# Swapping residues in a minibinder for a Roadblock/LAMTOR2 protein

The target is a Roadblock/LAMTOR2 domain-containing protein from Candidatus Lokiarchaeota.

Target sequence: MSLNESDAQELSAYLANITSNTELDALALVSREGMRLAFSAVPGYKINPDSLCAMGAVLLQSGEESVAKIGFNKLIEVVLRGKKSFMVISSAGRFFLIGASQVIQDLGKTVTVFRYYAGKIAEIYP

Starting binder, the first baseline: DKSDGFVRVRNPEVVDALLDFIERLFKENGISLSGVSIEELKKEDISILINEKNGLLLFYDKKKGSFSITKLPKEIIKAIRKEKEKLEKRQ

Predicted starting complex, target first:
């Protein structure tokens, strides 16, 4: 469950497109086991990337278990919206994506962009 | 397309020298790496990949199969690419 250099180059383009089209402070690509595979953040970002990845993995797993227990459709994303901040976690095939921001300008657009690129990643890495 | 792709540095001697340059350049310009330190990068077997057009600096860790990216101002990424060329000519 690791990336080769060609994967890194291809995935970096998807991650850069997400950051270019959103207000995210940080973005991570994570294995289903919670291992950080890729990370991008604004200069000087202070949150530990591995901590962010571990938190995202727990939240996604909990959400997946919850919807399954009540018979809902398969979970595709979790959004944690605070007063001035948010976190988005999306399934992306064998991986998942975590995004975080300390501002909310257009959360709807951010979720849409996130879902689109998570889908593209899932097509290549089912 | 290929003209918009990454140029790569894998030679450990060039990688170490380029990391020293990047550290100095970042200090001079008030830039910090997030989630990784130059000291840690020097201990690992990494490749440095530079996409000047898109302003991307990528550190790929071959042993872990993981990477980090930083988007940089045009002048900063250009300076890094130029230093890479200088260092490679010394080979």
């Amino acid at each position: 469950m690791s990336l080769n250099e060609s994967d890194a180059q291809e995935l970096s383009a998807y991650l850069a497109n997400i950051t270019s089209n959103t207000e995210l402070d940080a973005l991570a690509l994570v294995s289903r086991e919670g291992m950080r595979l890729a990370f991008s953040a604004v200069p000087g970002y202070k949150i530990n990337p591995d901590s962010l990845c571990a938190m995202g993995a727990v939240l996604l797993q909990s959400g997946e278990e919850s919807v399954a227990k009540i018979g809902f459709n398969k979970l595709i994303e979790v959004v944690l919206r605070g007063k001035k901040s948010f976190m988005v976690i999306s399934s992306a095939g064998r991986f998942f994506l975590i995004g975080a921001s300390q501002v909310i300008q257009d959360l709807g657009k951010t979720v849409t962009v996130f879902r689109y690129y998570a889908g593209k990643i899932a097509e290549i890495y089912p | 397309d290929k003209s918009d792709g990454f140029v790569r540095v894998r030679n450990p001697e060039v990688v170490d020298a380029l990391l020293d340059f990047i550290e100095r350049l970042f200090k001079e310009n008030g830039i910090s790496l997030s989630g990784v330190s130059i000291e840690e990068l020097k201990k690992e077997d990494i490749s440095i990949l530079i996409n000047e057009k898109n302003g991307l600096l990528l550190f790929y860790d071959k042993k872990k199969g993981s990477f980090s990216i930083t988007k940089l101002p045009k002048e900063i990424i250009k300076a890094i690419r130029k230093e890479k060329e200088k260092l490679e000519k010394r080979q």

All structures and binding outcomes here are computed predictions, not measurements.

## Candidate 1

Q: What does R10K, in a binder loop, do to the design?

A: It ranks about level with the baseline and is not kept. R10 forms a salt bridge with the target's E5, whereas lysine, though also positive, finds no lasting contact. That bridge seems to contribute little.

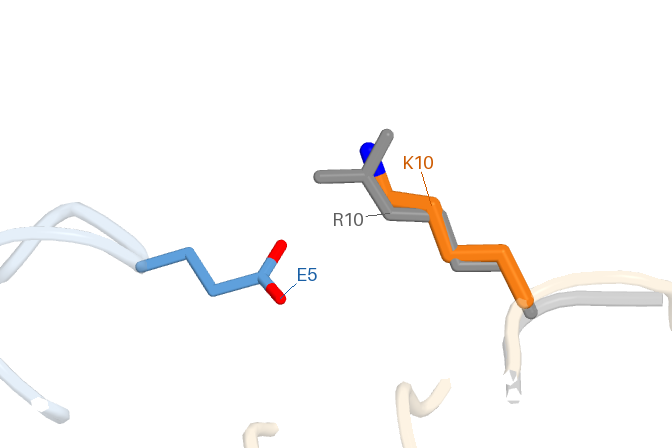
R10K beside target E5, with the old side chain in gray, the new one in orange and the target in blue. These views use one predicted model apiece and draw its polar contacts as dashes; the text follows the consensus of the predictions, so the two can differ.

## Candidate 2

Q: How does F67E, in the binder's fourth strand, fare?

A: It comes out behind in the prediction, so F67 stays. The phenyl ring sits among the target's L3, A8, L11, S12, L15 and A38. Glutamate preserves the backbone hydrogen bonds to target L37 and F39, but its side chain meets only A8 and A38. This mostly nonpolar pocket is probably a poor home for a smaller, charged group.

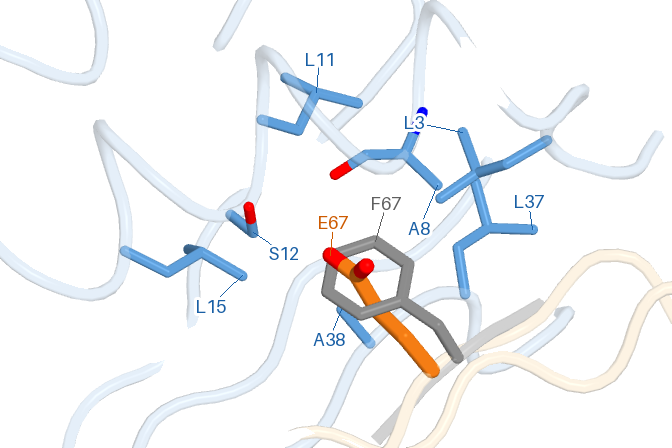
F67E among target residues including L3, A8, L11, L15 and A38.

## Candidate 3

Q: S34D puts an acid in a binder loop. What follows?

A: The ranking hardly moves, and the baseline stands. Serine hydrogen-bonds to the backbone of target Y45, while aspartate rests against target A41 instead. The exchange may be an even one, or neither contact may matter much.

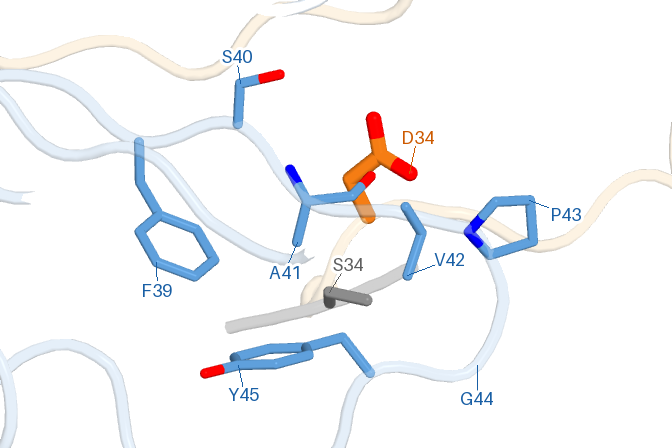
S34D beside the target stretch from F39 to Y45.

## Candidate 4

Q: What happens when F67L replaces the fourth-strand ring with a branched hydrocarbon?

A: The swap is predicted to destabilize the complex and is dropped. Leucine retains the backbone pairing and contact with target L3, A8, S12 and A38, but falls short of L11 and L15. Elsewhere, binder R8 and L58 gain contacts with target Q9 and S12, while binder L49 leaves target E5. Being nonpolar is apparently not enough here: reach and shape seem to count too.

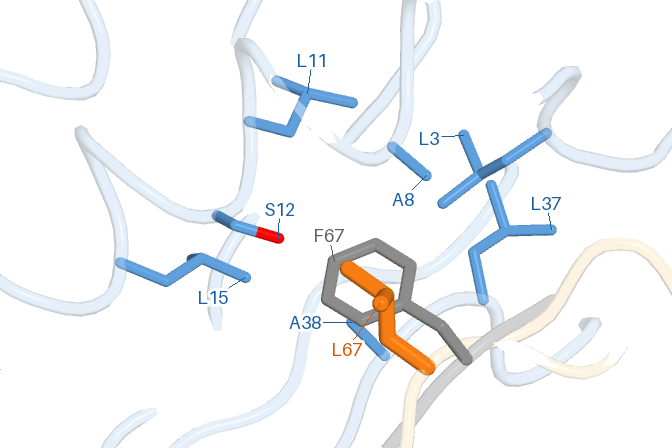
F67L with the target pocket, including L3, A8, L11, S12 and L15.

## Candidate 5

Q: Further along the same binder strand, what is the effect of I69Y?

A: This candidate ranks better and becomes the baseline. Isoleucine lies against target S12 and S40. Tyrosine lies against L15, F39 and S40, keeps the backbone pairing with F39, and adds hydrogen bonds from its hydroxyl to T19 and from its backbone to S40.

Binder L56 and L58 take over contact with target S12, although binder S47 and L49 let go of target E5 and Q9, respectively. The larger ring plausibly helps by spanning the space between the target's helix and strand.

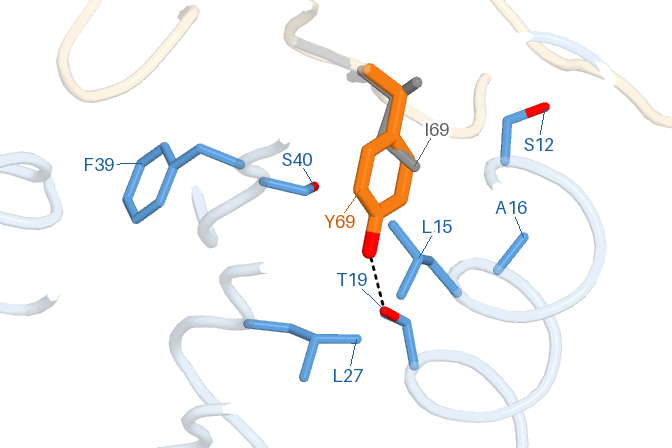
I69Y amid target S12, L15, T19, F39 and S40.

## Candidate 6

Q: G65L adds a side chain to the binder's fourth strand. How does it compare?

A: It ranks worse, and glycine remains. Leucine keeps the backbone hydrogen bond with target L3 and adds contact with S2. Binder S47 regains target E5, but binder L49 and Y60 each lose an interaction with that residue, and Y69 loses its bond to target T19. A bulky nonpolar group may sit awkwardly here, though the contacts do not settle the cause.

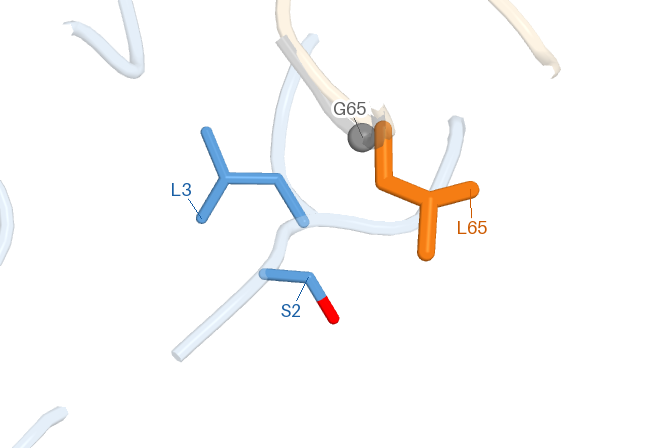
G65L next to target S2 and L3.

## Candidate 7

Q: What comes of adding a hydroxyl to the binder's ring with F67Y?

A: The design falls far behind in the prediction, and the swap is discarded. Tyrosine hydrogen-bonds to the backbone of target A8 and S12 but gives up L11 and L15. Binder Y69 also loses its bond to target T19. Accommodating the hydroxyl probably draws the ring away from those leucines, at a cost the new hydrogen bonds do not repay.

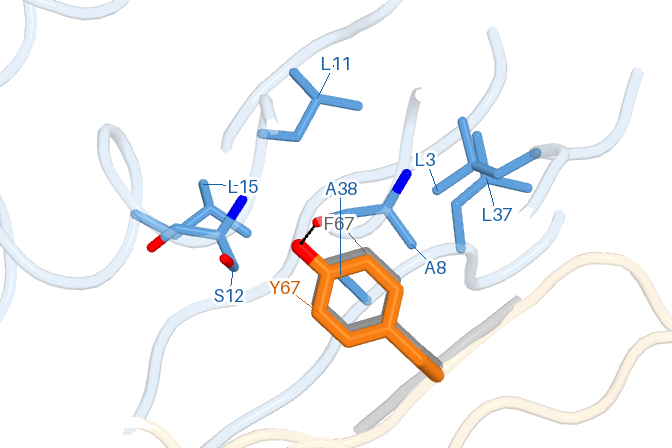
F67Y surrounded by target residues including A8, L11, S12 and L15.

## Candidate 8

Q: How does F67L fare now that the binder carries Y69?

A: It ranks far worse than the baseline, which keeps F67. The backbone pairing survives, but leucine's side chain now reaches only target A8 and A38. Binder L56 and L58 also lose touch with target S12 and A8, respectively. A ring at position 69 evidently cannot stand in for the one at 67.

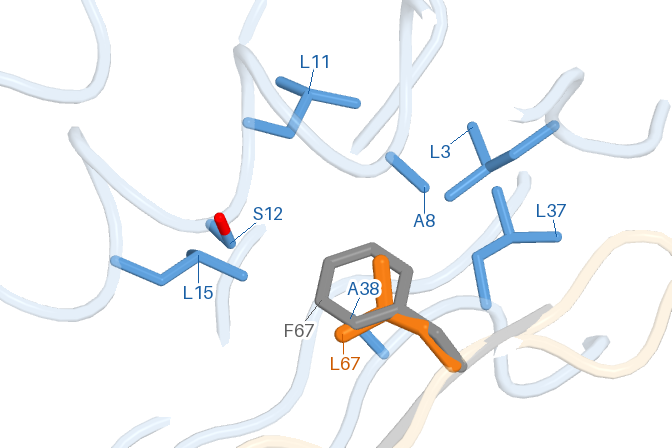
F67L in the Y69 binder, with target L3, A8, L11, L15 and A38.

## Candidate 9

Q: And what of F67Q, which puts a neutral amide at this binder position?

A: It is predicted to destabilize the complex greatly and is set aside. Glutamine hydrogen-bonds to the backbone of target A8 and contacts A8 and A38, leaving L3, L11, S12 and L15. Like glutamate, leucine and tyrosine, it keeps the strand pairing but misses L11 and L15, which suggests that filling this part of the pocket matters.

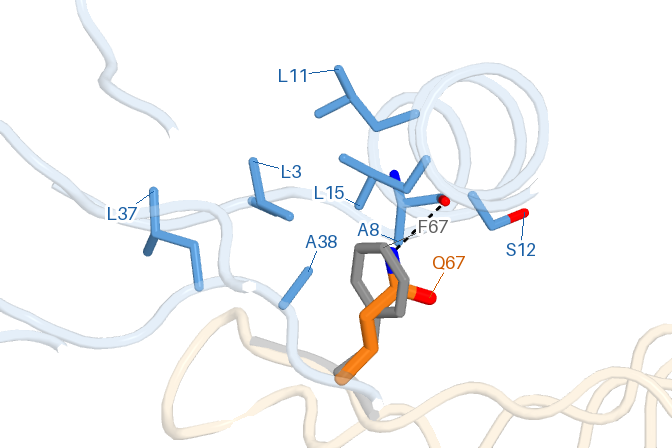
F67Q with target residues including A8, L11, L15 and A38.

## Candidate 10

Q: What do S34G in a binder loop, L49N in the second strand and G65Q in the fourth do together?

A: The prediction is essentially unchanged, and none is carried forward. Glycine gives up serine's bond to the backbone of target Y45 and only grazes that region. N49 adds hydrogen bonds to target E5 and Q9, and Q65 bonds to target S2. Gains and losses may cancel. Binder Y69 again loses its bond to target T19, hinting that this bond is dispensable.

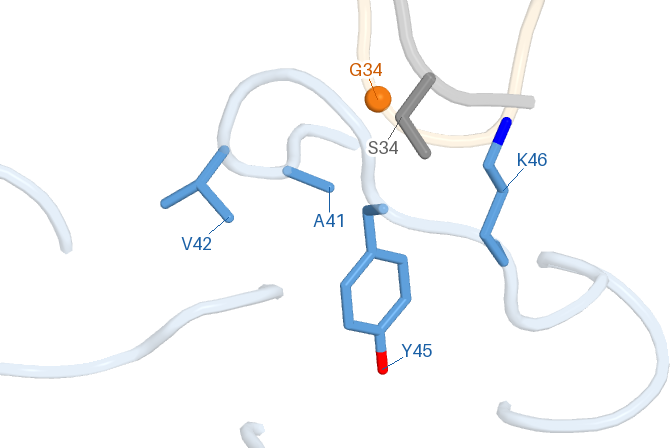
S34G near target A41, V42, Y45 and K46.

## Candidate 11

Q: The binder loop swaps F6H and R10K join Y60D in the third strand. What is the result?

A: The candidate comes out far behind in the prediction, so the baseline holds. H6 still contacts target Q9, and K10 this time keeps the salt bridge to E5. Y60, however, lies across target L3, N4, E5 and A8 and hydrogen-bonds to the backbone there, whereas aspartate scarcely reaches E5 and A8.

Losing that ring and placing an acid near E5 is the likeliest cause, although Y60D is not tested alone.

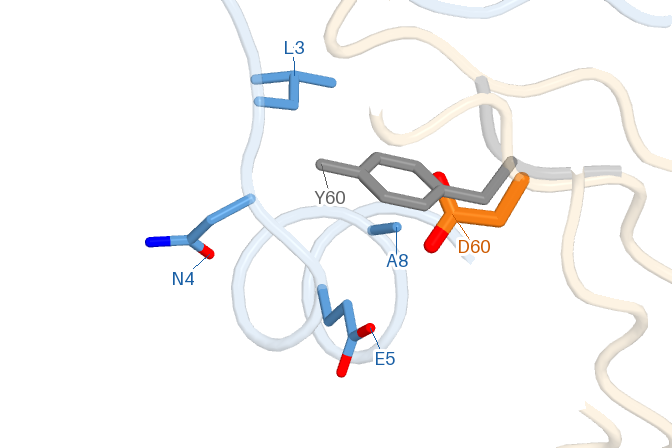
Y60D facing target L3, N4, E5 and A8.

## Candidate 12

Q: How does the binder respond to N54L in a loop, L58V in the third strand and Y69F in the fourth?

A: It comes out ahead in the prediction, and all three swaps enter the baseline. L54 brushes target A13, where asparagine has no lasting contact. The shorter V58 withdraws from target A8 and only skims S12. F69 lacks the hydroxyl that bonds to target T19, but keeps L15, F39 and S40 and adds A16.

No single swap can be credited, but position 69 appears to manage well without its hydroxyl.

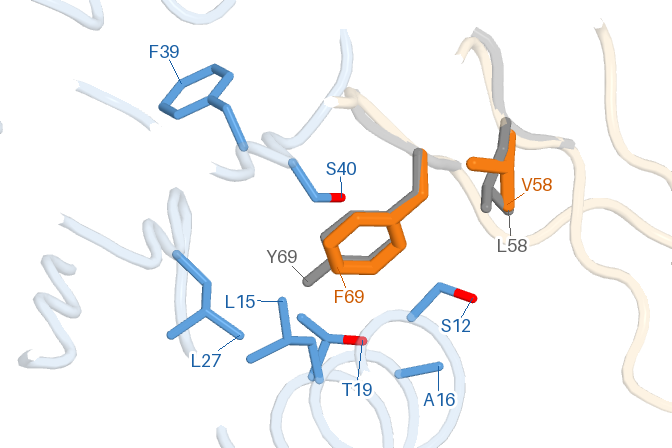
Y69F and L58V with target S12, L15, A16, T19, F39 and S40.

## Candidate 13

Q: F69I restores the binder's original residue at this position. How does it rank?

A: It ranks worse, so F69 stays. Isoleucine contacts target S12, L15 and S40, but loses the ring's contact with A16 and F39 and the backbone's hydrogen bond to S40. Binder L56 also parts from target S12. Together with candidate 5, this single swap points to a preference for a broad aromatic side chain here.

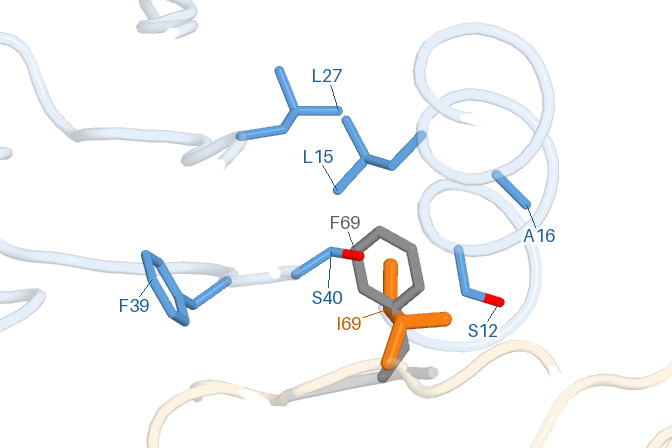
F69I among target S12, L15, A16, F39 and S40.

## Candidate 14

Q: What happens with L54F in a binder loop, L56A in the third strand and F67K in the fourth?

A: The combination ranks far worse and is dropped. The binder cannot be placed reliably on the target, so the new contacts are unknown. In the baseline, L56 lies against target S12 and A16, and F67 fills the nonpolar pocket. Trimming the former and putting a charge in the latter could both hurt, but the three effects cannot be separated.

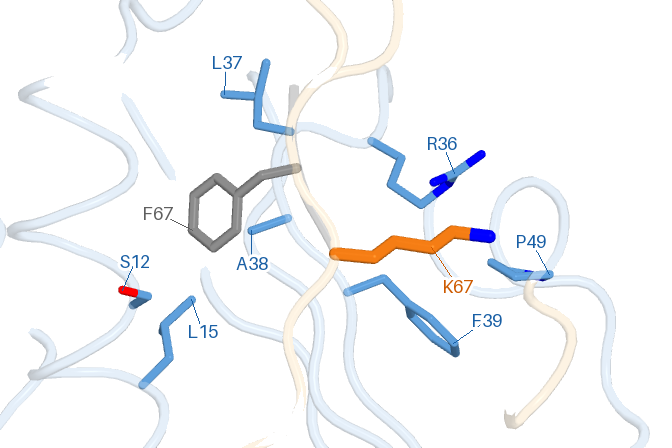
F67K, overlaid on the baseline's pose, with target S12, L15, L37, A38 and F39.

## Candidate 15

Q: What does S68N, between the binder's F67 and F69, do?

A: It is predicted to stabilize the complex and joins the baseline. Serine only grazes target F39, and asparagine is in similarly light contact with R36 and F39. Elsewhere, the backbone of binder G35 gains a hydrogen bond to target R36, while binder R8 bonds to target Q9 and L49 settles against it. The benefit may be indirect, since N68's own contacts do not explain it.

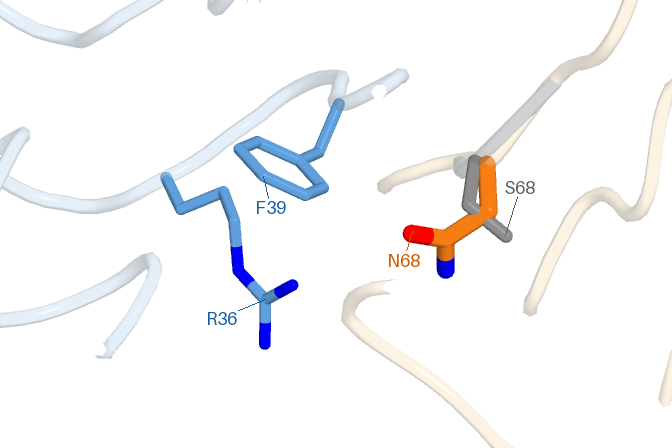
S68N alongside target R36 and F39.

## Candidate 16

Q: K71E reverses a charge in the binder's fourth strand. What is the outcome?

A: The two designs rank about equally, and K71 is retained. Both side chains lie against target A16 and hydrogen-bond to S20, with glutamate also bonding to T19. These partners are uncharged, and hydroxyls can donate or accept hydrogen bonds, which may explain why either charge is tolerated.

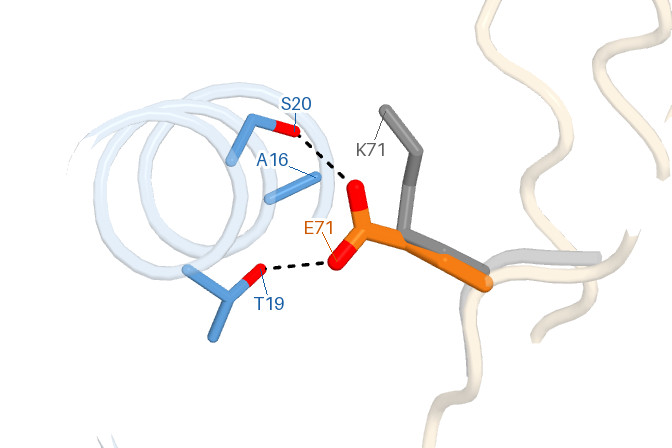
K71E beside target A16, T19 and S20.

## Candidate 17

Q: How does F6I, in a binder loop, compare with the baseline?

A: It comes out roughly even in the prediction and is not adopted. Isoleucine rests on target Q9, as phenylalanine does. Binder L54 gains contact with target A13, while F69 loses the contact it has with target T19 in this baseline. Position 6 does not seem to need a ring.

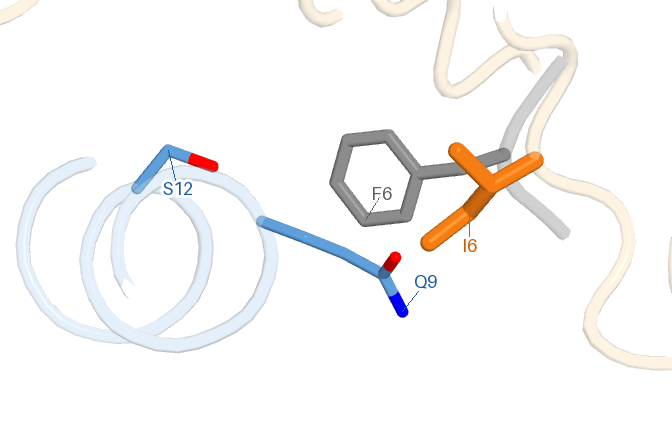
F6I near target Q9 and S12.

## Candidate 18

Q: What results from R10H in a binder loop, V58L in the third strand and F69V in the fourth?

A: Together they are predicted to destabilize the complex, and none is kept. H10 loses the salt bridge to target E5, while L58 reaches target A8 as well as S12. V69 meets target S12 and L15 but lacks the ring's side-chain contacts with T19, F39 and S40. Binder R8 also loses its bond to target Q9. Candidate 13 makes the missing ring a likely cause, though the other swaps may contribute.

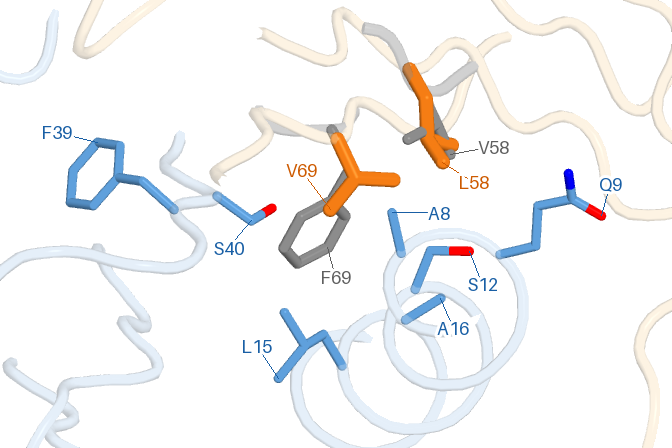
F69V and V58L with target A8, S12, L15, F39 and S40.

## The final design and what the target favors

Candidate 15 is the best design overall and ranks far better than the start. It carries N54L, L58V, S68N and I69F, the last reached by way of tyrosine.

Final sequence: DKSDGFVRVRNPEVVDALLDFIERLFKENGISLSGVSIEELKKEDISILINEKLGLLVFYDKKKGSFNFTKLPKEIIKAIRKEKEKLEKRQ

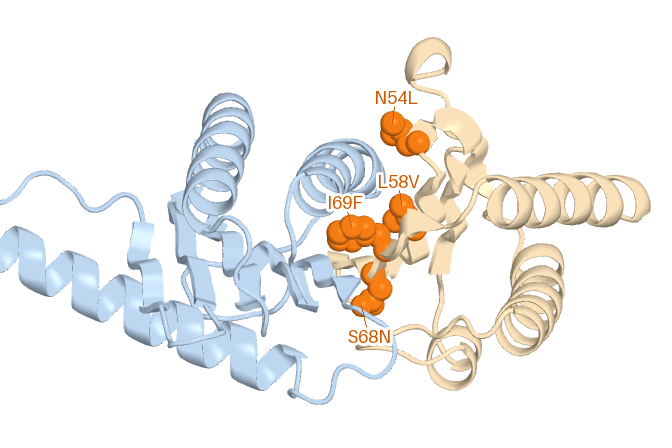
The final complex, with the target in pale blue, the binder in pale orange and side chains that differ from the start as orange spheres.

The predictions favor a binder strand whose backbone pairs with target L3, L37 and F39 through positions 65, 67 and 69. Position 67 calls for phenylalanine, the only residue tried that is seen to reach both target L11 and L15. Position 69 favors an aromatic ring, phenylalanine or tyrosine, lying between target L15 and the strand at F39 and S40. Binder Y60 probably provides another anchor, against target L3, N4, E5 and A8.

Around this core, nonpolar binder residues at 49, 56 and 58 cover the target's helix, and asparagine is preferred to serine at 68. Binder positions 6, 10, 34 and 71 tolerate the single swaps tried. The predictions argue against smaller, polar or charged residues at 67, even tyrosine, and against isoleucine at 69 and leucine at 65. Valine at 69 and aspartate at 60 also look best avoided, though each appears only alongside other swaps.